# Mutating a minibinder against a Paraburkholderia response regulator

The target is a response regulator, possibly a single domain of it, from an unclassified Paraburkholderia.

Target sequence: MHLESQLRRDGAKNCLSDRSRGSKVQGIINIIVADDHPVVLSGVRMVLSGHTDLRMVATACDSTEVVERLARVPCNVLVTDDAMPGGEYGDGVPYLAFLRKCFPDLKIIVFSMNGDPDLRRSLARIGVHSLILKSADVGELVSAIRSAFSGNLCNFS

Starting binder sequence: PTELEKALEELRELLDEEDRKIFDKIIKKAKESGSYSDLFIGIFQLRLRLAAKYGPEGMKNSINYKNYEKEPKNKQEKIFQLLLKILAIVEEKA

This is the structural model for those sequences.
Amino acid sequence: MHLESQLRRDGAKNCLSDRSRGSKVQGIINIIVADDHPVVLSGVRMVLSGHTDLRMVATACDSTEVVERLARVPCNVLVTDDAMPGGEYGDGVPYLAFLRKCFPDLKIIVFSMNGDPDLRRSLARIGVHSLILKSADVGELVSAIRSAFSGNLCNFS
Amino acid sequence: PTELEKALEELRELLDEEDRKIFDKIIKKAKESGSYSDLFIGIFQLRLRLAAKYGPEGMKNSINYKNYEKEPKNKQEKIFQLLLKILAIVEEKA
Repeated sequence: MHLESQLRRDGAKNCLSDRSRGSKVQGIINIIVADDHPVVLSGVRMVLSGHTDLRMVATACDSTEVVERLARVPCNVLVTDDAMPGGEYGDGVPYLAFLRKCFPDLKIIVFSMNGDPDLRRSLARIGVHSLILKSADVGELVSAIRSAFSGNLCNFS
Repeated sequence: PTELEKALEELRELLDEEDRKIFDKIIKKAKESGSYSDLFIGIFQLRLRLAAKYGPEGMKNSINYKNYEKEPKNKQEKIFQLLLKILAIVEEKA
């Protein structure tokens, strides 16, 4: 009888600050999110729904679904876990290298629990834009998506 | 108190002092925004932080999300079961 009396659904017409006002013209960023854990897909969906320039156009739970989605819907940025077993194209670095070869215009952000420096080096070498740790502030993921869309500079994080 | 409120309080009681401070900030932010979505995002991030904090055992405990009604084996498993229960409830309301 305490917290929930203070909460509303997203659909409520809550007056928010229009701090997003004054931004330069931005195109809509089409995003696919891939992870084999439903709670991650739901969490990223909720995060992205707070940003009008970010549109999650599909989800995928393994490499087979990622490739199927990429063939069928427009996508500027793929946010993907590196550990997604069971798909035709594997997971980890081989899967990501395959995506880089097959979809050279696609920007790839790895959203992972794994911050191993060897993984980071491999991702940089194949041209993945960045690795964002799942333990980091979710705002880092949003910033990475926008950076990947607007810039061609791959990088290191 | 609602089912969500009971689950939140139970989770808070299991968290250590450091994580309890993070939890309280999440609740405060949700109250200030008036938003179930902000509560969801905060609890989602807490789950990921705790999974990383507990290392390989944390990852194993977090994988048991399919059956949050099962008897937990230990405190960590109970924490992750409560997190998943809370996320399911809040997602439906958000």

All structures and binding effects described here come from computation rather than experiment.

## A94D

Changing the binder's C-terminal alanine to aspartate has a negative predicted effect. A94 rests against target M46, whereas the mutant cannot be placed reliably on the target. A charged carboxylate may be a poor neighbour for that nonpolar methionine and for nearby target D10. The starting sequence remains the working design.

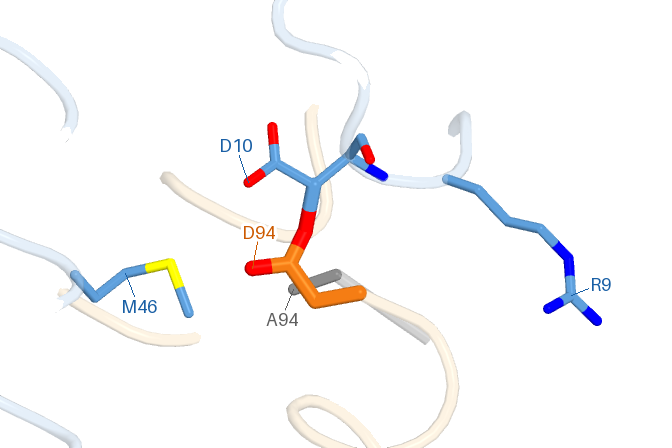
A94D is shown near target R9, D10 and M46, with the old side chain gray, the new one orange and target residues blue. Throughout, dashed lines are the polar contacts of just the one model drawn; the text goes by what most predictions agree on, which may be fewer bonds.

## A7T

The predicted effect of A7T, in the binder's first helix, is neutral. Neither alanine nor threonine keeps steady contact with the target, which probably explains why the added bulk and hydroxyl matter so little. A7 stays.

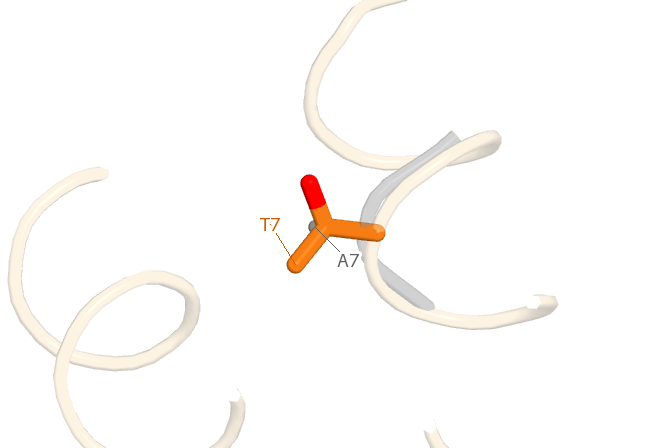
A7T is shown with no target residue close enough to draw.

## T2H

T2H, in the binder's N-terminal loop, makes no appreciable difference to the prediction. Threonine lies against target E4 and hydrogen bonds to it, while histidine only grazes it. That hydrogen bond therefore seems dispensable, though the working design keeps T2.

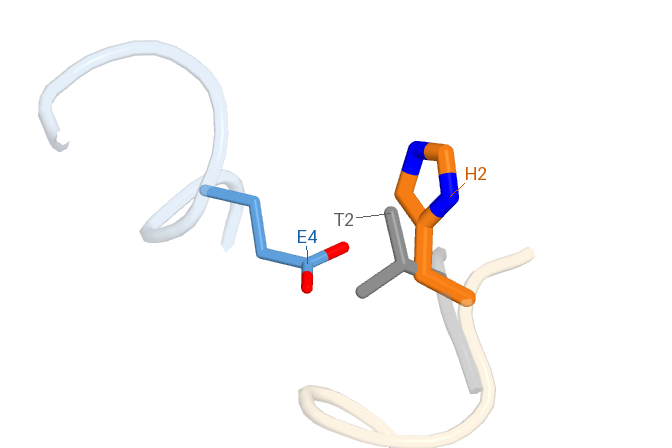
T2H is shown beside target E4.

## I63K

For I63K, in the binder's fourth helix, the predicted effect is strongly positive. Isoleucine hardly reaches target H37, but the longer, positively charged lysine forms a salt bridge with target D36. Giving this acidic loop residue a partner is the likely source of the gain. The mutant becomes the working design.

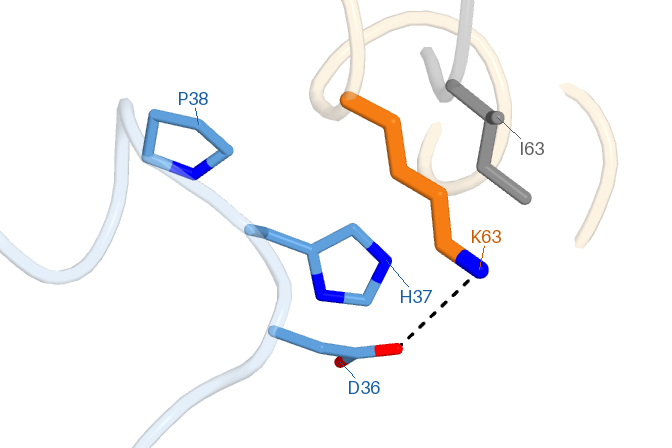
I63K is shown with target D36, H37 and P38, with the old binder laid onto the new pose.

## A94V

Valine at the binder's C-terminus has a neutral predicted effect. It sits against target M46 just as alanine does, and its extra methyl groups find no new partner. This suggests that the trouble with aspartate here is charge more than size. A94 is retained.

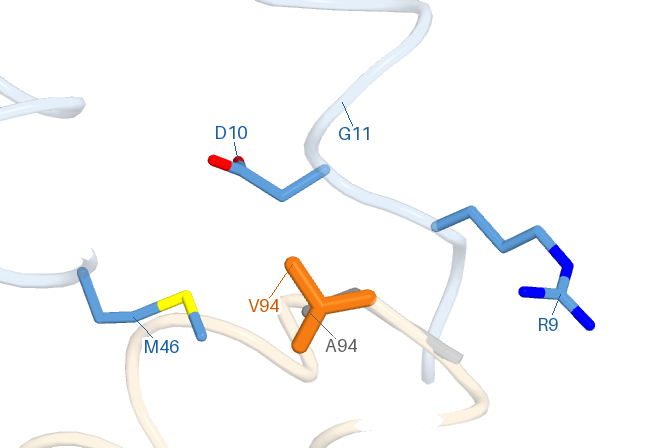
A94V is shown among target R9, D10, G11 and M46.

## E5M, F44K and R47Q

Together, E5M, F44K and R47Q have a strongly negative predicted effect. In the working design, binder E5 touches target M1 and hydrogen bonds to the backbone of target L3 and E4. On the binder's third helix, F44 covers target V40 and G43, and R47 leans on target V39.

The mutant has no dependable docked arrangement and is dropped. Lysine on that nonpolar patch is a plausible cause, but the mutations are not separated.

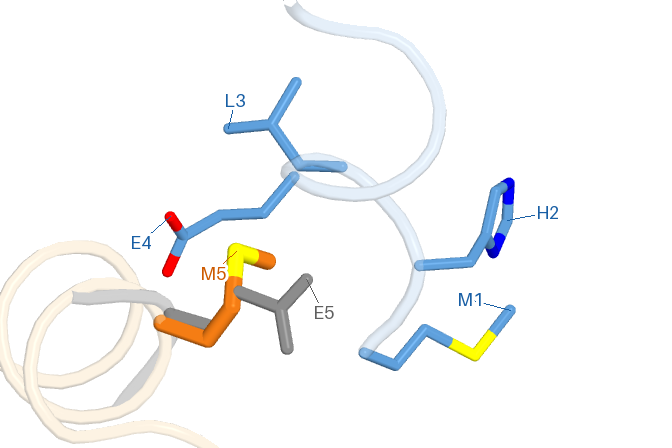
E5M is shown near target M1, H2, L3 and E4, with the mutant laid onto the earlier design's pose.

## Y36F, F44Y and K93Y

The predicted effect of combining Y36F, F44Y and K93Y is large and negative. Binder F36 still nestles against target E4, L7 and R8, but lacks the hydroxyl for a hydrogen bond to E4. Binder Y44 loses phenylalanine's hold on target V40 and G43. In the fifth helix, binder Y93 gives up a salt bridge to target E4, though it still touches that residue and its backbone bonds to target R9.

The whole binder also shifts, so no single loss can take the blame. None of these mutations is kept.

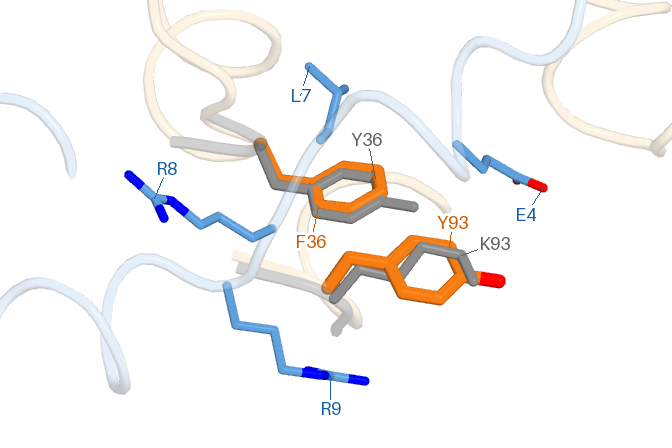
Y36F and K93Y are shown with target E4, L7, R8 and R9.

## P1N, M59G and E91Y

The mutant carrying P1N, M59G and E91Y shows a strongly negative predicted effect. Binder N1 gains a hydrogen bond to the backbone of target M1. Glycine at binder position 59 loses methionine's contacts with target H37 and M113, and may loosen the fourth helix. Binder Y91 trades a hydrogen bond with target S42 for one with target R45, while spreading over target K13, S42 and M46.

New contacts evidently need not repay lost ones, and the working design is unchanged.

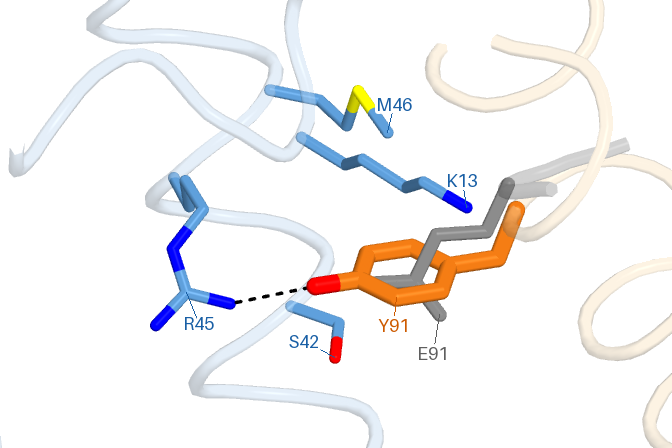
E91Y is shown with target K13, S42, R45 and M46.

## E91H

On its own, E91H has a strongly negative predicted effect. Glutamate in the binder's fifth helix hydrogen bonds to target S42, whereas histidine only brushes target S42 and M46. Tyrosine loses the same bond in the preceding mutant, which supports the inference that a carboxylate suits this serine's hydroxyl. E91 stays.

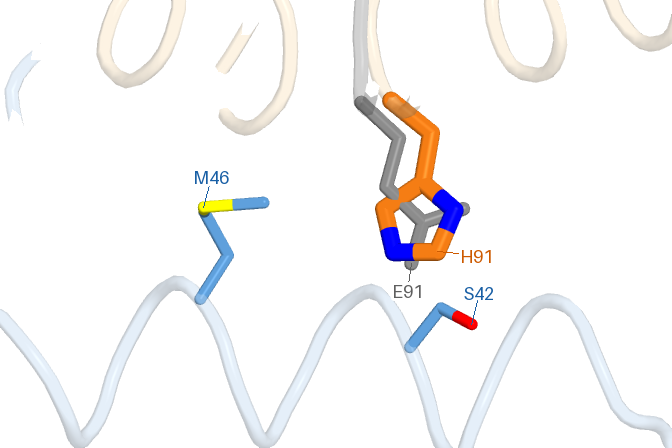
E91H is shown beside target S42 and M46.

## Y36D, I41F and F44I

Making Y36D, I41F and F44I in the binder's third helix gives a large negative predicted effect. Beforehand, Y36 lies against target E4, L7 and R8, I41 against target M46 and V47, and F44 against target V40 and G43. Afterwards, the binder's placement is too uncertain to assign contacts.

Aspartate might repel target E4, and the other mutations might spoil the fit despite remaining hydrophobic. Their shares are unknown, and the mutant is discarded.

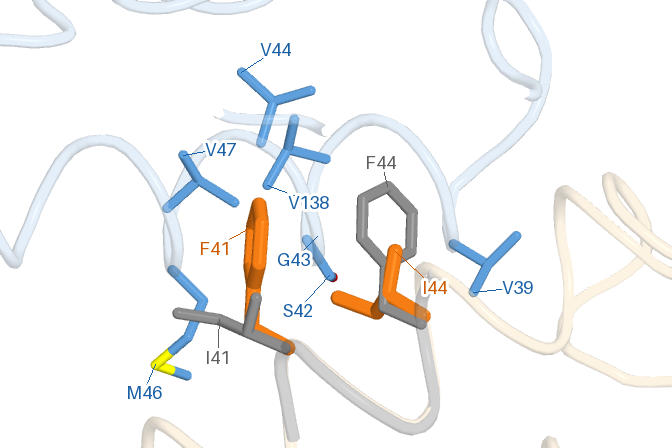
I41F and F44I are shown near target V39, G43, M46 and V47, with the mutant laid onto the earlier design's pose.

## Q45T

Q45T, also in the binder's third helix, is strongly negative in its predicted effect. Glutamine rests on target V138, and with threonine no reliable complex emerges. The shorter, beta-branched side chain may fail to reach that valine, and it is generally less comfortable in a helix. Q45 is retained.

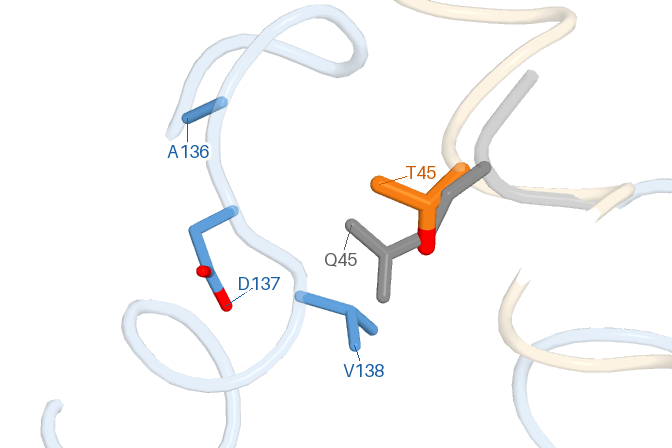
Q45T is shown with target A136, D137 and V138.

## K31V, Y36F and A94S

The net predicted effect of K31V, Y36F and A94S is neutral. In the binder's second helix, valine only skims target L3 and Q6, where lysine makes fuller contact. Binder F36 again loses the hydrogen bond to target E4 but keeps its ring contacts and its backbone bond to target R8. Binder S94 still meets target M46.

The hydroxyl of binder Y36 thus looks optional, although compensation by the other mutations is possible. The set is not adopted.

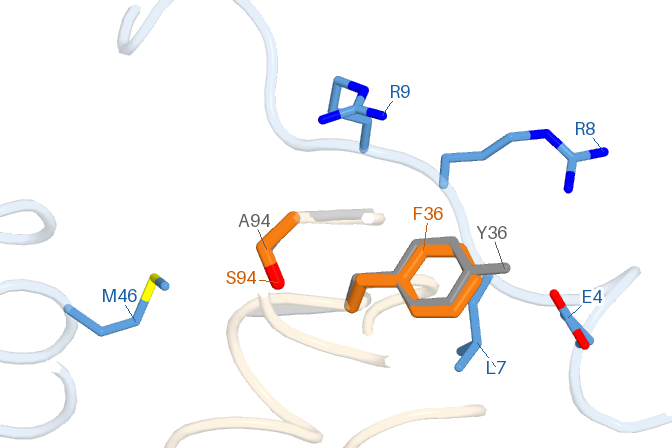
Y36F and A94S are shown with target E4, L7, R8, R9 and M46.

## S37K

With S37K, early in the binder's third helix, the predicted effect is positive. Serine scarcely reaches target D10 and M46. Lysine lies along both, forms a salt bridge with D10 and hydrogen bonds to target S49. Its hydrocarbon stem and charged tip seem well matched to this mixed surface. K37 joins K63 in the working design.

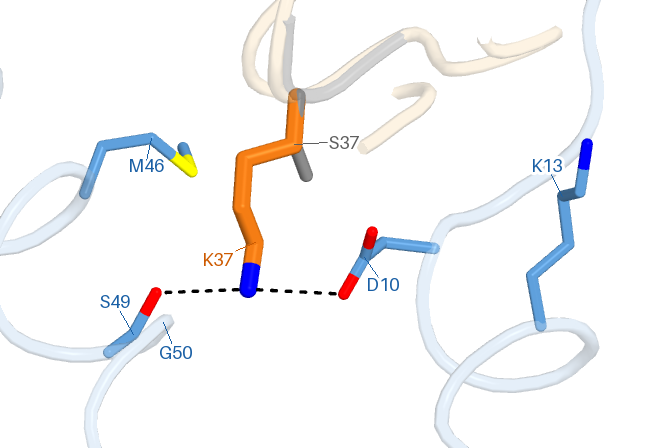
S37K is shown with target D10, K13, M46, S49 and G50.

## P1M, F44W and R47Y

Combining P1M, F44W and R47Y produces a positive predicted effect. The binder's new N-terminal methionine makes only glancing contact with target M1, and binder Y47 rests on target V39 as arginine does. Binder W44 keeps the contacts with target V40 and G43, extends to target V44, V47 and F111 as well as V138, and hydrogen bonds to the backbone of target V39.

Tryptophan's broad ring and NH donor offer an attractive explanation, but it is not tested alone. All three mutations enter the working design.

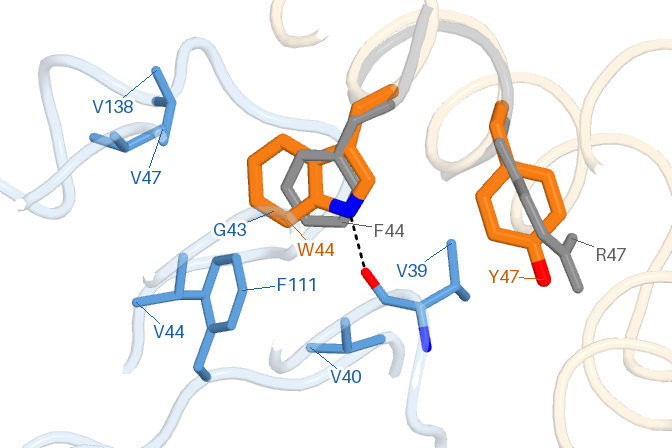
F44W and R47Y are shown with target V39, V40, G43, V44, V47, F111 and V138.

## T2S

T2S has a neutral predicted effect. Serine in the binder's N-terminal loop preserves the hydrogen bond to target E4 but loses threonine's close packing there. As with histidine, the position appears tolerant, and T2 stays.

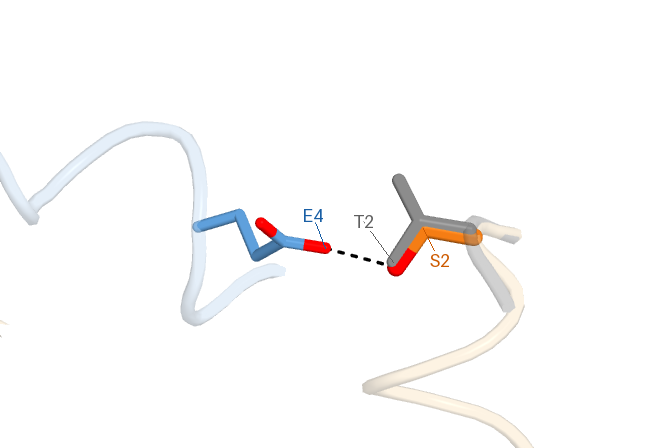
T2S is shown beside target E4.

## E5L, E9R and R49K

For E5L, E9R and R49K together, the predicted effect is negligible. In the binder's first helix, E5 hydrogen bonds to the backbone of target L3 and E4, and E9 to that of target M1. Neither replacement holds a steady contact. Binder position 49 only grazes target S135 with either side chain.

These bonds to the target's N-terminal loop may be worth little, perhaps because water can replace them. The mutations are not carried forward.

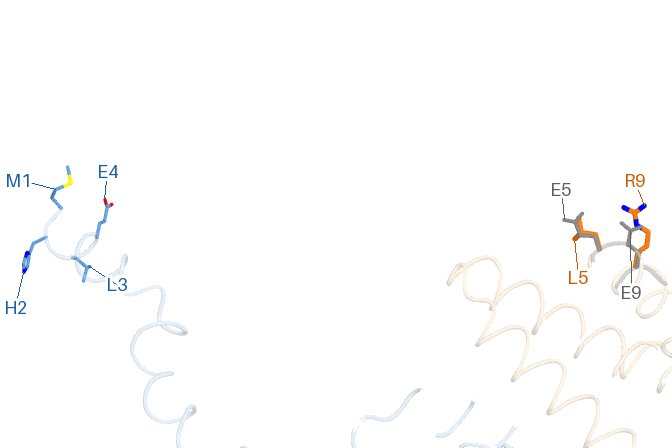
E5L and E9R are shown with target M1, H2, L3 and E4.

## E5T

The predicted effect of E5T alone is neutral. Binder E5 lies against target M1, H2 and E4 and bonds to the nearby backbone, while threonine makes only faint contact with target E4. Removing a negative charge beside that glutamate may offset the losses, or the contacts may simply contribute little. E5 remains.

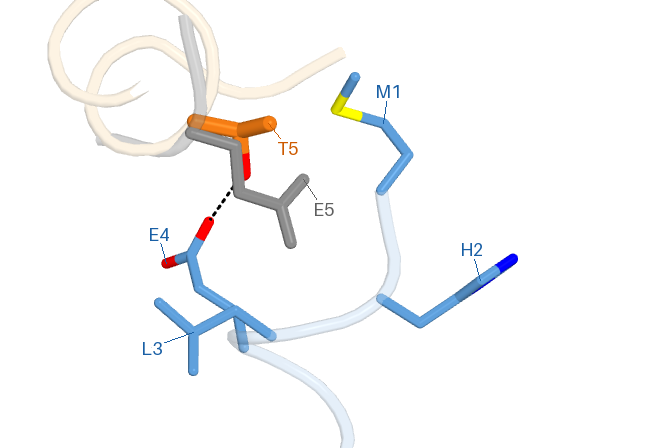
E5T is shown with target M1, H2, L3 and E4.

## The resulting design

The best design carries P1M, S37K, F44W, R47Y and I63K. Its predicted binding is far better than that of the starting sequence, and its interface is modelled with confidence.

Final binder sequence: MTELEKALEELRELLDEEDRKIFDKIIKKAKESGSYKDLFIGIWQLYLRLAAKYGPEGMKNSKNYKNYEKEPKNKQEKIFQLLLKILAIVEEKA

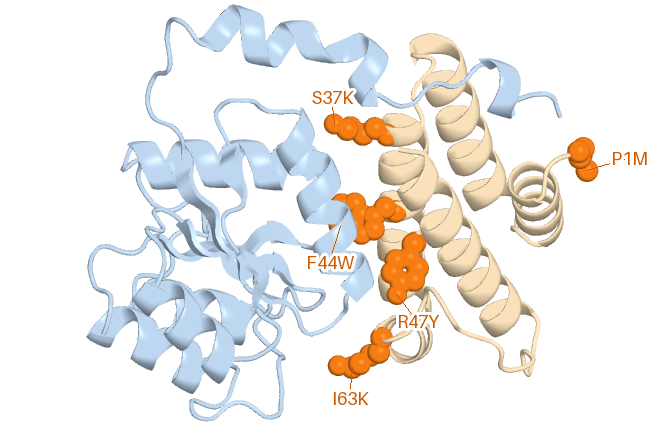
The whole final complex is shown with the target pale blue, the binder pale orange and the side chains that differ from the start as orange spheres.

## What this target wants from a binder

The predictions favor a hydrophobic face against the target helix that carries V39, V40, G43, M46 and V47. Binder F40, I41, W44 and Y47 supply it. Tryptophan is the best-supported choice at position 44, while lysine, tyrosine and isoleucine appear only in much poorer mutants, though every change there comes with other mutations.

Around that face, the predictions favor long polar side chains that reach specific partners: lysine at binder position 63 for target D36, lysine at 37 for target D10 and S49, glutamate at 91 for target S42, and glutamine at 45 for target V138. An aromatic ring at binder position 36 appears worth keeping against target L7 and R8.

Binder positions 2, 5 and 7 tolerate the single mutations tried, and position 94 accepts small uncharged residues. The clearest things to avoid, according to the predictions, are aspartate at 94, threonine at 45, and a replacement at 91 that gives up the hydrogen bond to target S42.